Researcher: A glutamate at the rim of a hydrophobic patch marks this site on a DUF3791 domain-containing protein from Lentisphaerota.

The target sequence is: MEKKTESEEKLLFTSFCIEEYKAQHGLTGEDVVKLFEKYGVTDYLMAGFDVLHTLGRKMILADIDKFIETRRRKK

The starting minibinder, 76 residues long, is: SNKLLLKILKEIYKFIESSKNAEELEEKGSSTLEKLKKILKNDDDDDDDDISESSLVKLFNVLAQRAVKSKKKANQ

Predicted structure:
């Protein structure tokens, strides 16, 4: 079964989110990847792809900020 | 599933951010891509979805080309 298209879309969506987040926050790509690893953002984006990729850029970035802030507070 | 992706992304951004300019990115892009392909080959994590070689190439090209354009703009 060659259904790699959805898997590839998830990878590209994740990279899009990293690039936009990096630009919005003035961070390096390495810093964003480490931040996403720390708070499980990459896992969140992959698992939620079906809904999240339909959102606009502004809404996605705000959702990521909220996801991280919620998890930072629970520490 | 996402340990491999994070490993790949870390390597891609390490390459991009260690490169001085667009010319260096273009010159060293193919050797970096081959290094990434070896990372895919050596991954033994059974619980992750595989990242196909074609998907890796697409991911790398998207990020590397964006970085090339960004570095060219910075030199203007």
């Amino acid at each position: 079964m060659e259904k790699k298209t959805e898997s590839e879309e998830k990878l590209l969506f994740t990279s899009f989110c990293i690039e936009e987040y990096k630009a919005q926050h003035g961070l390096t790509g390495e810093d964003v990847v480490k931040l996403f690893e720390k708070y499980g953002v990459t896992d969140y984006l992959m698992a939620g792809f079906d809904v999240l990729h339909t959102l606009g850029r502004k809404m996605i970035l705000a959702d990521i900020d909220k996801f991280i802030e919620t998890r930072r507070r629970k520490k | 599933s996402n340990k491999l992706l994070l490993k790949i992304l870390k390597e891609i951004y390490k390459f991009i951010e260690s490169s001085k300019n667009a010319e260096e990115l273009e010159e060293k892009g193919s050797s970096t891509l081959e290094k990434l392909k070896k990372i895919l080959k050596n991954d033994d994590d059974d619980d992750d979805d595989d990242i196909s070689e074609s998907s890796l190439v697409k991911l790398f090209n998207v990020l590397a080309q964006r970085a090339v354009k960004s570095k060219k703009k910075a030199n203007q």

How do they meet?

Modeller: Every structure and outcome here is computed, and none is measured. The binder's first helix lays Leu5, Leu9 and Tyr13 across target Leu11, Met46, Ile18 and Val33. That rim glutamate, target Glu19, meets both binder Tyr13 and the binder's third helix.

Researcher: Estimate whether L6H+K10R+Y13D+I51T improves, impairs or maintains binding.

Modeller: It likely impairs it greatly. The variant cannot be placed reliably, so its contacts are unknown. Binder Tyr13 originally covers target Ile18, Gly29 and Val33 and hydrogen-bonds to Glu19. Aspartate would replace that ring with a negative charge near target Glu19 and Glu30, a plausible cost, though the other substitutions also alter interface residues.

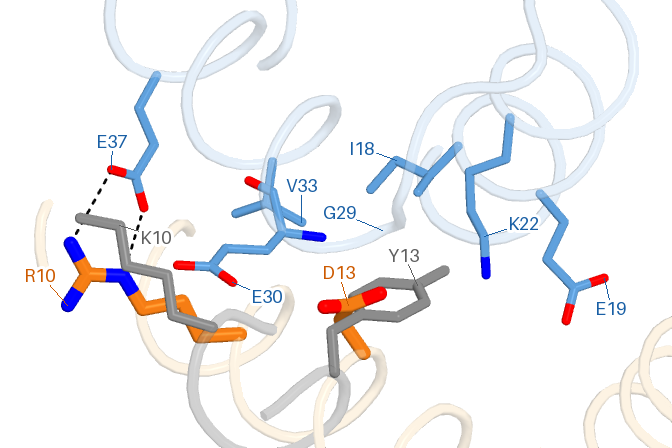
Binder Y13D and K10R, with old side chains gray and new ones orange, near target Ile18, Glu19, Val33 and Glu37 in blue. Each close-up shows one of several predicted models, with close polar atoms joined by dashes; the text follows the consensus of the predictions, so the two can differ.

Researcher: Back on the starting design, is complex formation favoured or disfavoured by K14R+R66H?

Modeller: Neither, by prediction. Binder Arg14 gains a salt bridge to target Glu30, which lysine only grazes, while binder His66 gives up arginine's bridges to target Glu19 and Glu20. The gain and loss may cancel, and neither substitution is kept.

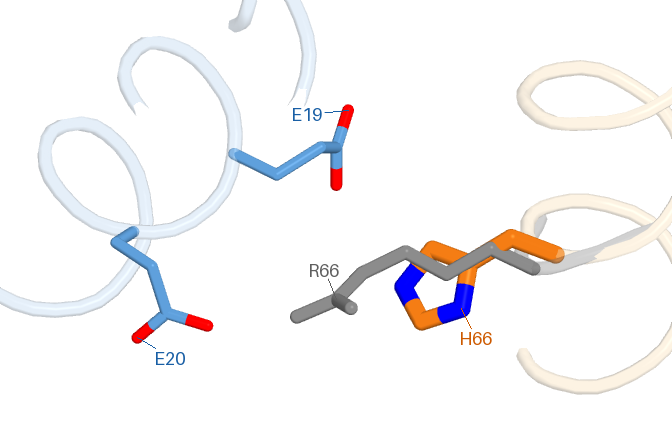
Binder R66H beside target Glu19 and Glu20.

Researcher: After L9M+V62F, does binding go down?

Modeller: No, it is predicted to stay level. Binder Met9 keeps leucine's contacts with target Ile18 and Val33 and adds Ser15. Binder Phe62 reaches target Ser15, Phe16 and Glu19, whereas valine only brushes Leu12. The extra contact brings no evident advantage, so the starting design stays.

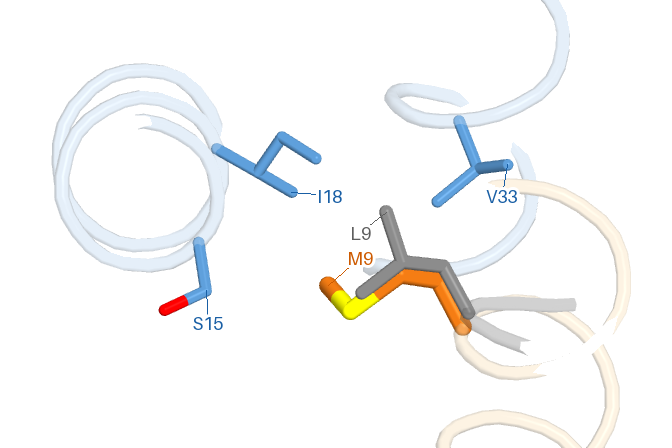
Binder L9M with target Ser15, Ile18 and Val33.

Researcher: What is your estimate for L5I+L9I+E17R+S55E?

Modeller: It likely impairs binding. Both isoleucines keep the leucines' partners, and binder Arg17 turns a like-charge pairing with target Glu30 into a salt bridge. Binder Glu55 gains hydrogen bonds to target Thr5 and Ser7, but puts an acid beside Glu8, serine's former partner. That repulsion, or a poorer helical fit for isoleucine, may outweigh the gains.

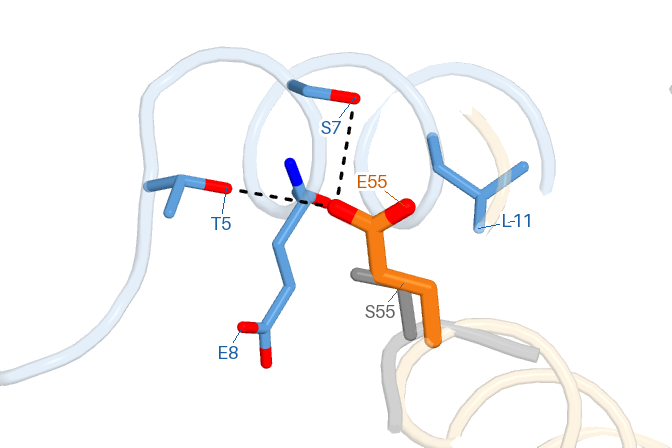
Binder S55E among target Thr5, Ser7, Glu8 and Leu11.

Researcher: Is the complex favoured or disfavoured by K14F+E17D+S52T+K58Q?

Modeller: Disfavoured, in the prediction. Binder Gln58 loses lysine's salt bridge to target Glu8, although binder Thr52 now hydrogen-bonds there. Binder Asp17 bonds to the backbone of target Gly29 and Glu30, and the new phenylalanine hardly engages. Binder Leu9 also leaves target Val33, so the cost could lie in charge or packing.

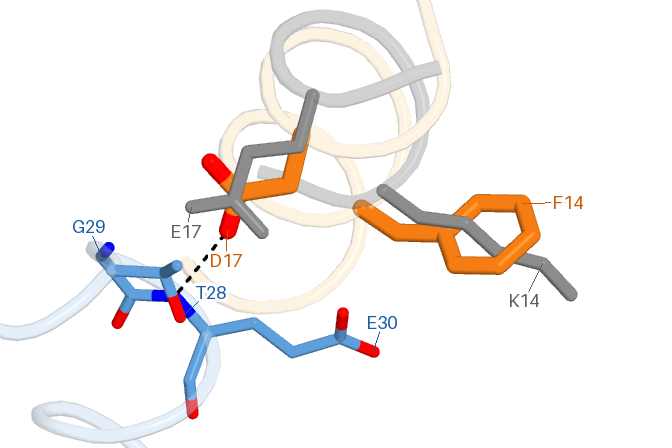
Binder E17D and K14F near target Thr28, Gly29 and Glu30.

Researcher: Does binding drop with K10Q+L63F?

Modeller: Yes, predicted binding drops. Binder Gln10 still touches target Val33 but lacks the charge for lysine's salt bridge to Glu37. Binder Phe63 keeps leucine's partners, while binder Leu9 comes away from target Ile18 and Val33. Either loss could matter.

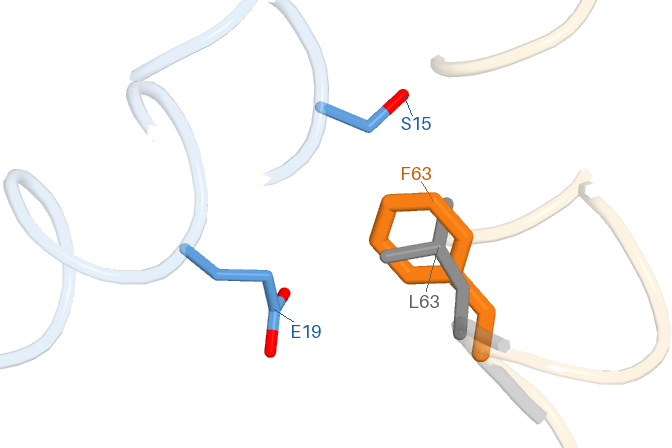
Binder L63F beside target Ser15 and Glu19.

Researcher: Would Y13W+K58V improve, impair or maintain binding?

Modeller: It likely impairs it severely. Binder Trp13 keeps target Ile18, Gly29 and Val33 but loses Glu19 and Glu30. Binder Val58 trades the salt bridge to target Glu8 for contact with Leu12. Binder Leu9 loses its packing and Lys10 its salt bridge, suggesting that the larger ring may unseat the first helix.

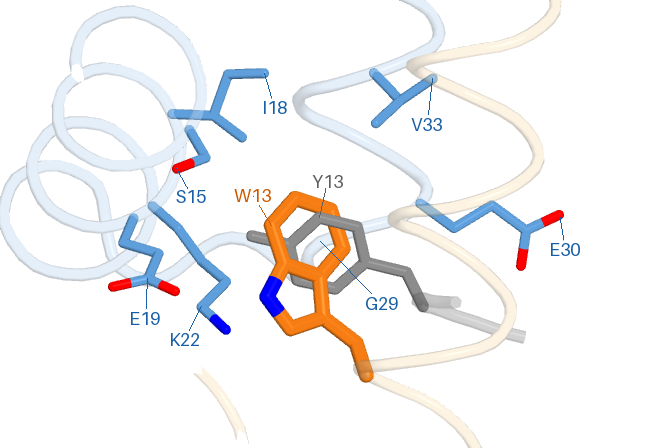
Binder Y13W with target Ile18, Glu19, Gly29 and Val33.

Researcher: Does L5Q+S54N favour or disfavour the complex?

Modeller: It is predicted to disfavour it. Binder Gln5 still lies against target Leu11 and Met46, but a polar amide probably suits those greasy side chains less well than leucine. Binder Asn54 loses serine's faint touch on target Glu8.

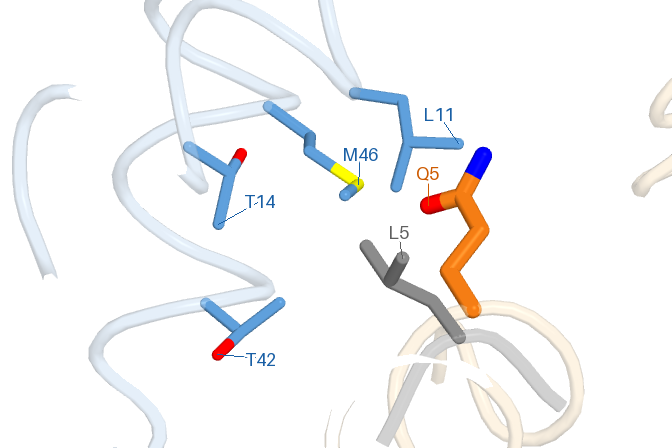
Binder L5Q among target Leu11, Thr14, Thr42 and Met46.

Researcher: After L5K+E17L, does binding fall?

Modeller: Yes, modelled binding falls sharply. Binder Leu17 keeps contact with target Thr28 and Glu30 without glutamate's like charge. Binder Lys5 hydrogen-bonds to target Ser7 but brings a charged side chain against Leu11 and Met46. Partly shielding that charge from water may be costly.

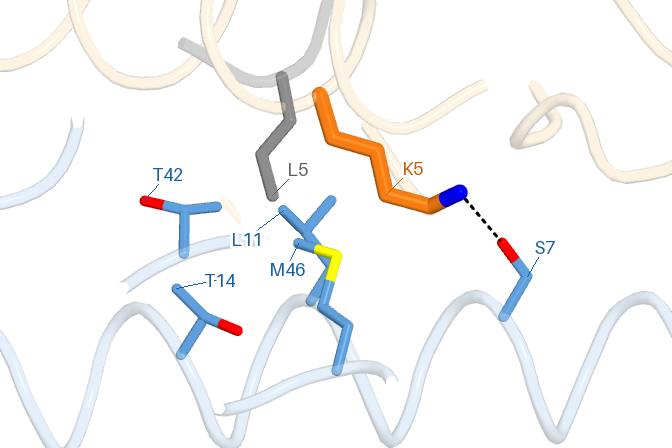
Binder L5K near target Ser7, Leu11 and Met46.

Researcher: Still from the starting design, estimate the effect of N2H+Y13F.

Modeller: It likely improves binding, and this becomes the best design so far. Binder His2 keeps asparagine's hydrogen bond to target Asp43 and its contact with Met46, and also rests against that aspartate. Binder Phe13 retains tyrosine's packing without the hydrogen bond to target Glu19, so the hydroxyl seems dispensable. This step cannot separate the two contributions.

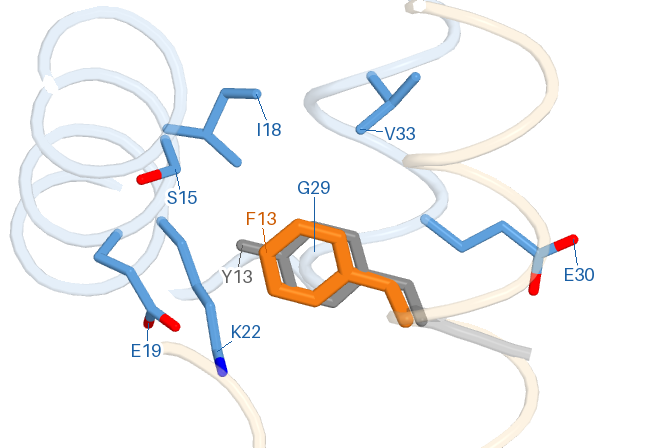
Binder Y13F with target Ile18, Glu19, Gly29 and Val33.

Researcher: With N2H+Y13F carried forward, is the complex favoured by L6I+L59I+V62L+L63Y?

Modeller: It is strongly disfavoured in the prediction, and the binder shifts position. Binder Ile6 loses target Glu37, binder Tyr63 loses target Glu19, and binder Leu62 only skims target Leu12. Binder Ile59 settles against target Glu8 and Leu11, but binder His2 loses its hydrogen bond. The new shapes may together disturb how both helices sit.

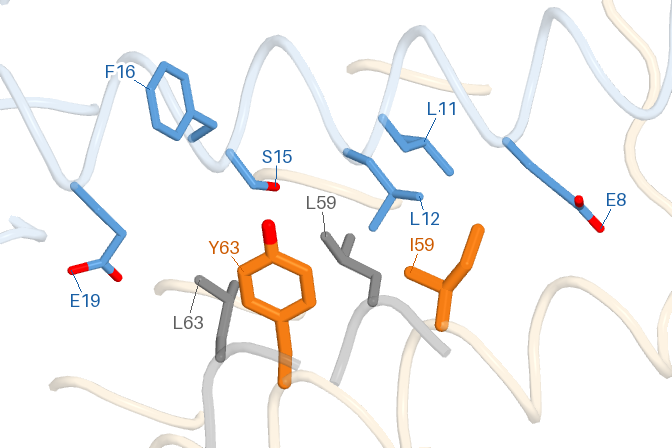
Binder L63Y and L59I near target Glu8, Leu11, Ser15 and Glu19.

Researcher: Does binding go down after E17D+D43G?

Modeller: Yes, it is expected to. The shorter binder Asp17 keeps a hydrogen bond to the target backbone at Glu30 but loses the one at Gly29. The binder's own position 43 has no stable target contact either way, though glycine could loosen its loop. Binder His2 also loses its bond to target Asp43, leaving the cause uncertain.

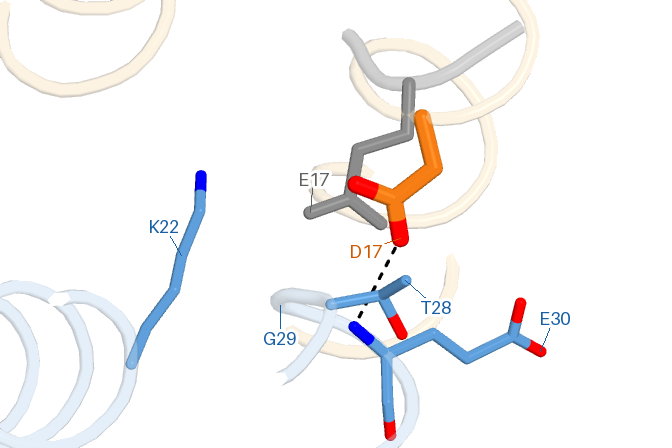
Binder E17D beside target Thr28, Gly29 and Glu30.

Researcher: What do you estimate for S1H+L5T+E17D+L63Y?

Modeller: It likely impairs binding greatly. Binder Thr5 offers target Leu11 and Met46 less hydrophobic surface than leucine, and binder His1 finds no lasting partner. Binder Asp17 gains a salt bridge to target Lys22, and binder Tyr63 gains hydrogen bonds around target Ser15. These may not repay the losses at target Glu19, which no longer meets binder residue 63 or bridges to binder Arg66.

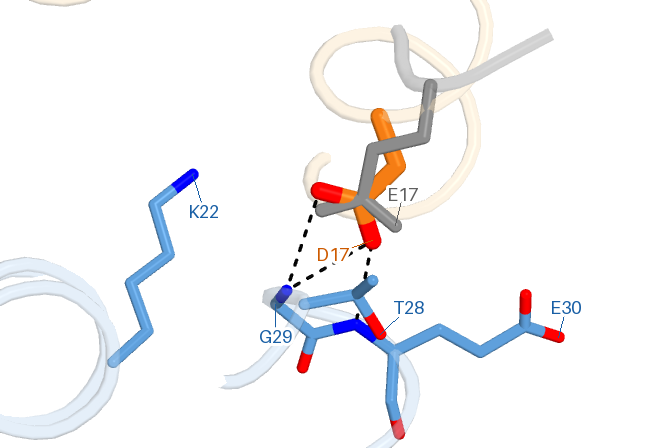
Binder E17D with target Lys22, Thr28, Gly29 and Glu30.

Researcher: Is complex formation favoured or disfavoured by L5I+F13L+E17Q+L59F?

Modeller: Heavily disfavoured, by prediction, with no trustworthy arrangement to inspect. Binder Phe13 spans target Ile18, Glu19, Gly29, Glu30 and Val33, a surface leucine may cover poorly, but any of these substitutions could contribute.

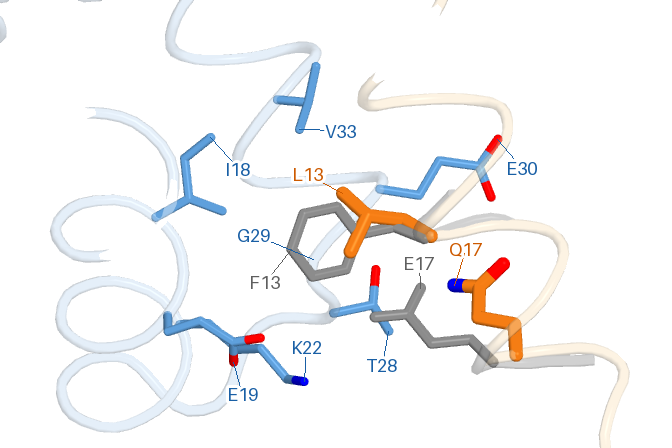
Binder F13L and E17Q, laid onto the earlier design's pose, near target Ile18, Thr28, Glu30 and Val33.

Researcher: Does binding decline with L5E+K14W+E17Q+V62I?

Modeller: Yes, predicted binding declines steeply, and again the placement is too uncertain to give contacts. Binder Glu5 would put a charge where leucine meets target Leu11 and Met46. That fits the other polar replacements there, without isolating the cause.

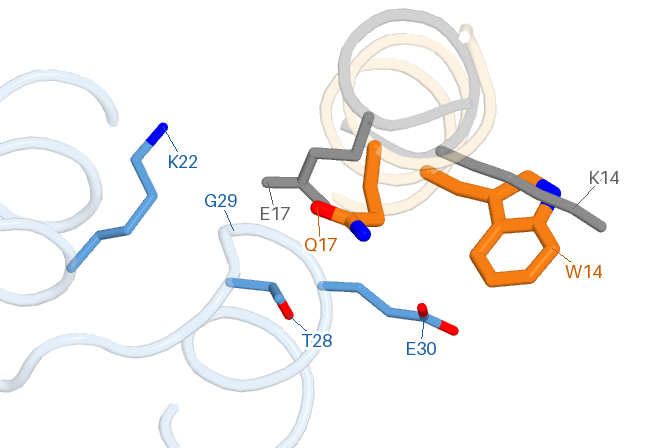
Binder E17Q and K14W with target Lys22, Thr28, Gly29 and Glu30.

Researcher: Estimate how I51R+S55H affects binding.

Modeller: It likely impairs it greatly. In the binder's loop, Ile51 rests on target Leu11, whereas arginine goes to target Met1. Binder residue 55 switches from target Glu8 to Leu11, and binder Leu9 loses target Ile18. Histidine may be a poor stand-in for isoleucine's hydrophobic cover.

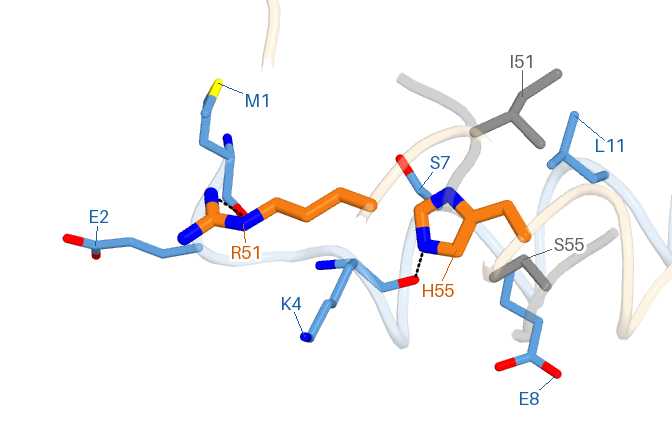
Binder S55H and I51R near target Met1, Glu8 and Leu11.

Researcher: Is the complex favoured or disfavoured by F13Y+S54K?

Modeller: Neither; computed formation is about the same. Binder Tyr13 regains the hydrogen bond to target Glu19 with unchanged packing partners, and binder Lys54 merely grazes target Glu8. The bond may only repay the cost of taking the hydroxyl out of water. The best design so far keeps Phe13.

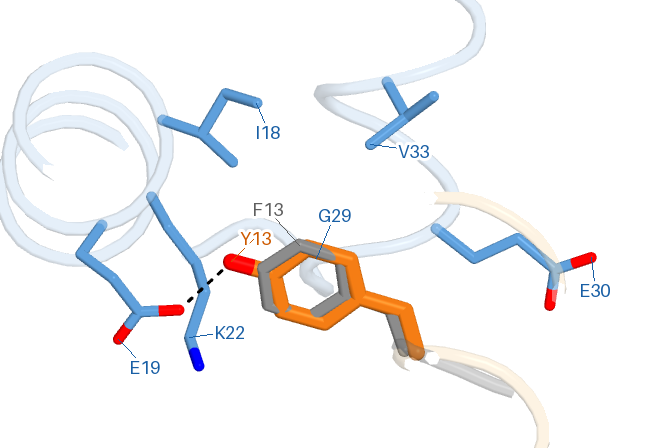
Binder F13Y among target Ile18, Glu19, Gly29 and Val33.

Researcher: After S54K+V68I, does binding go down?

Modeller: No, it is predicted to hold level, and neither is kept. Binder Lys54 again only brushes target Glu8, and binder residue 68 makes no lasting contact as valine or isoleucine. Both seem peripheral.

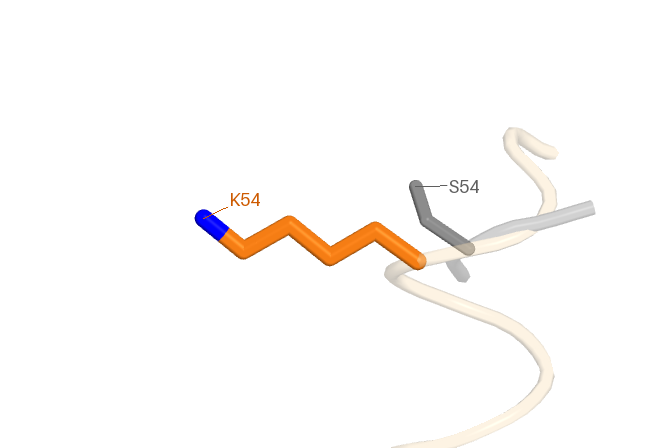
Binder S54K, with no target residue close enough to draw.

Researcher: Would L6T+F13Y+K58V+S70E improve, impair or maintain binding?

Modeller: It likely improves it, and all four are kept. Binder Thr6 retains target Glu37 but loses Thr42, while binder Val58 touches target Glu8 and Leu12, as lysine does in the preceding best design. Binder Tyr13 hydrogen-bonds to target Glu19, and binder His2 adds a backbone hydrogen bond to target Asp43. Binder Glu70, however, brings a like charge near target Glu19, so the contacts only partly explain the gain.

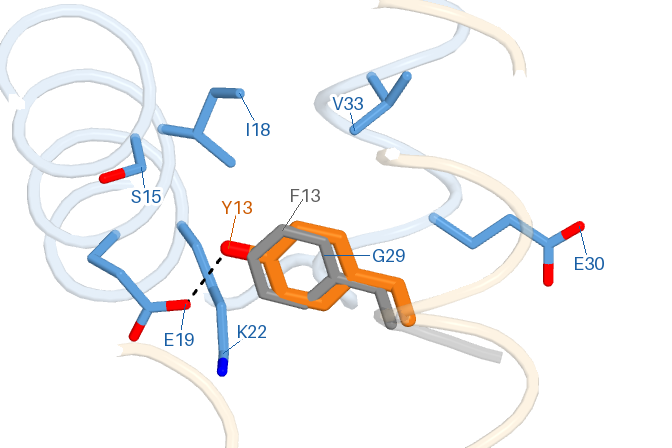
Binder F13Y with target Ser15, Ile18, Glu19 and Val33.

Researcher: Which design comes out best overall?

Modeller: The one carrying N2H+L6T+K58V+S70E, with position 13 back to tyrosine. It is predicted to bind better than the start, with a confidently modelled interface.

Its sequence is: SHKLLTKILKEIYKFIESSKNAEELEEKGSSTLEKLKKILKNDDDDDDDDISESSLVVLFNVLAQRAVKEKKKANQ

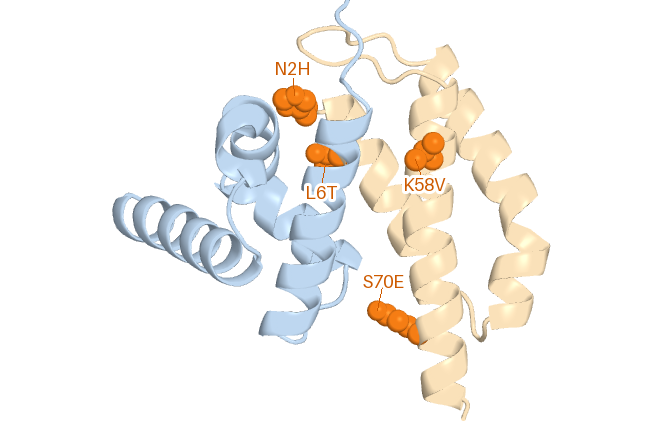
The whole final complex, with the target pale blue, the binder pale orange and side chains that differ from the start as orange spheres.

Researcher: What does this target want from a binder?

Modeller: The predictions favour a hydrophobic face on the first helix: binder Leu5 on target Leu11 and Met46, leucine or methionine at position 9 on target Ile18 and Val33, and tyrosine or phenylalanine at 13 between target Glu19 and Val33. Binder Ile51 adds cover for target Leu11.

Around that core, the favoured designs meet the target's acids with polar or basic partners: binder His2 at target Asp43, binder Lys10 at target Glu37, and binder Arg66 at target Glu19, with binder Leu63 packed alongside. Binder position 58 can take valine, so its charge appears optional.

The predictions argue against polar or charged residues at binder position 5, aspartate, leucine or tryptophan at 13, aspartate at 17, arginine at 51 and aromatic rings at 63. Each of those comes with other substitutions, so these preferences remain inferences. Added hydrogen bonds and salt bridges do not reliably improve predicted binding when the existing packing is disturbed.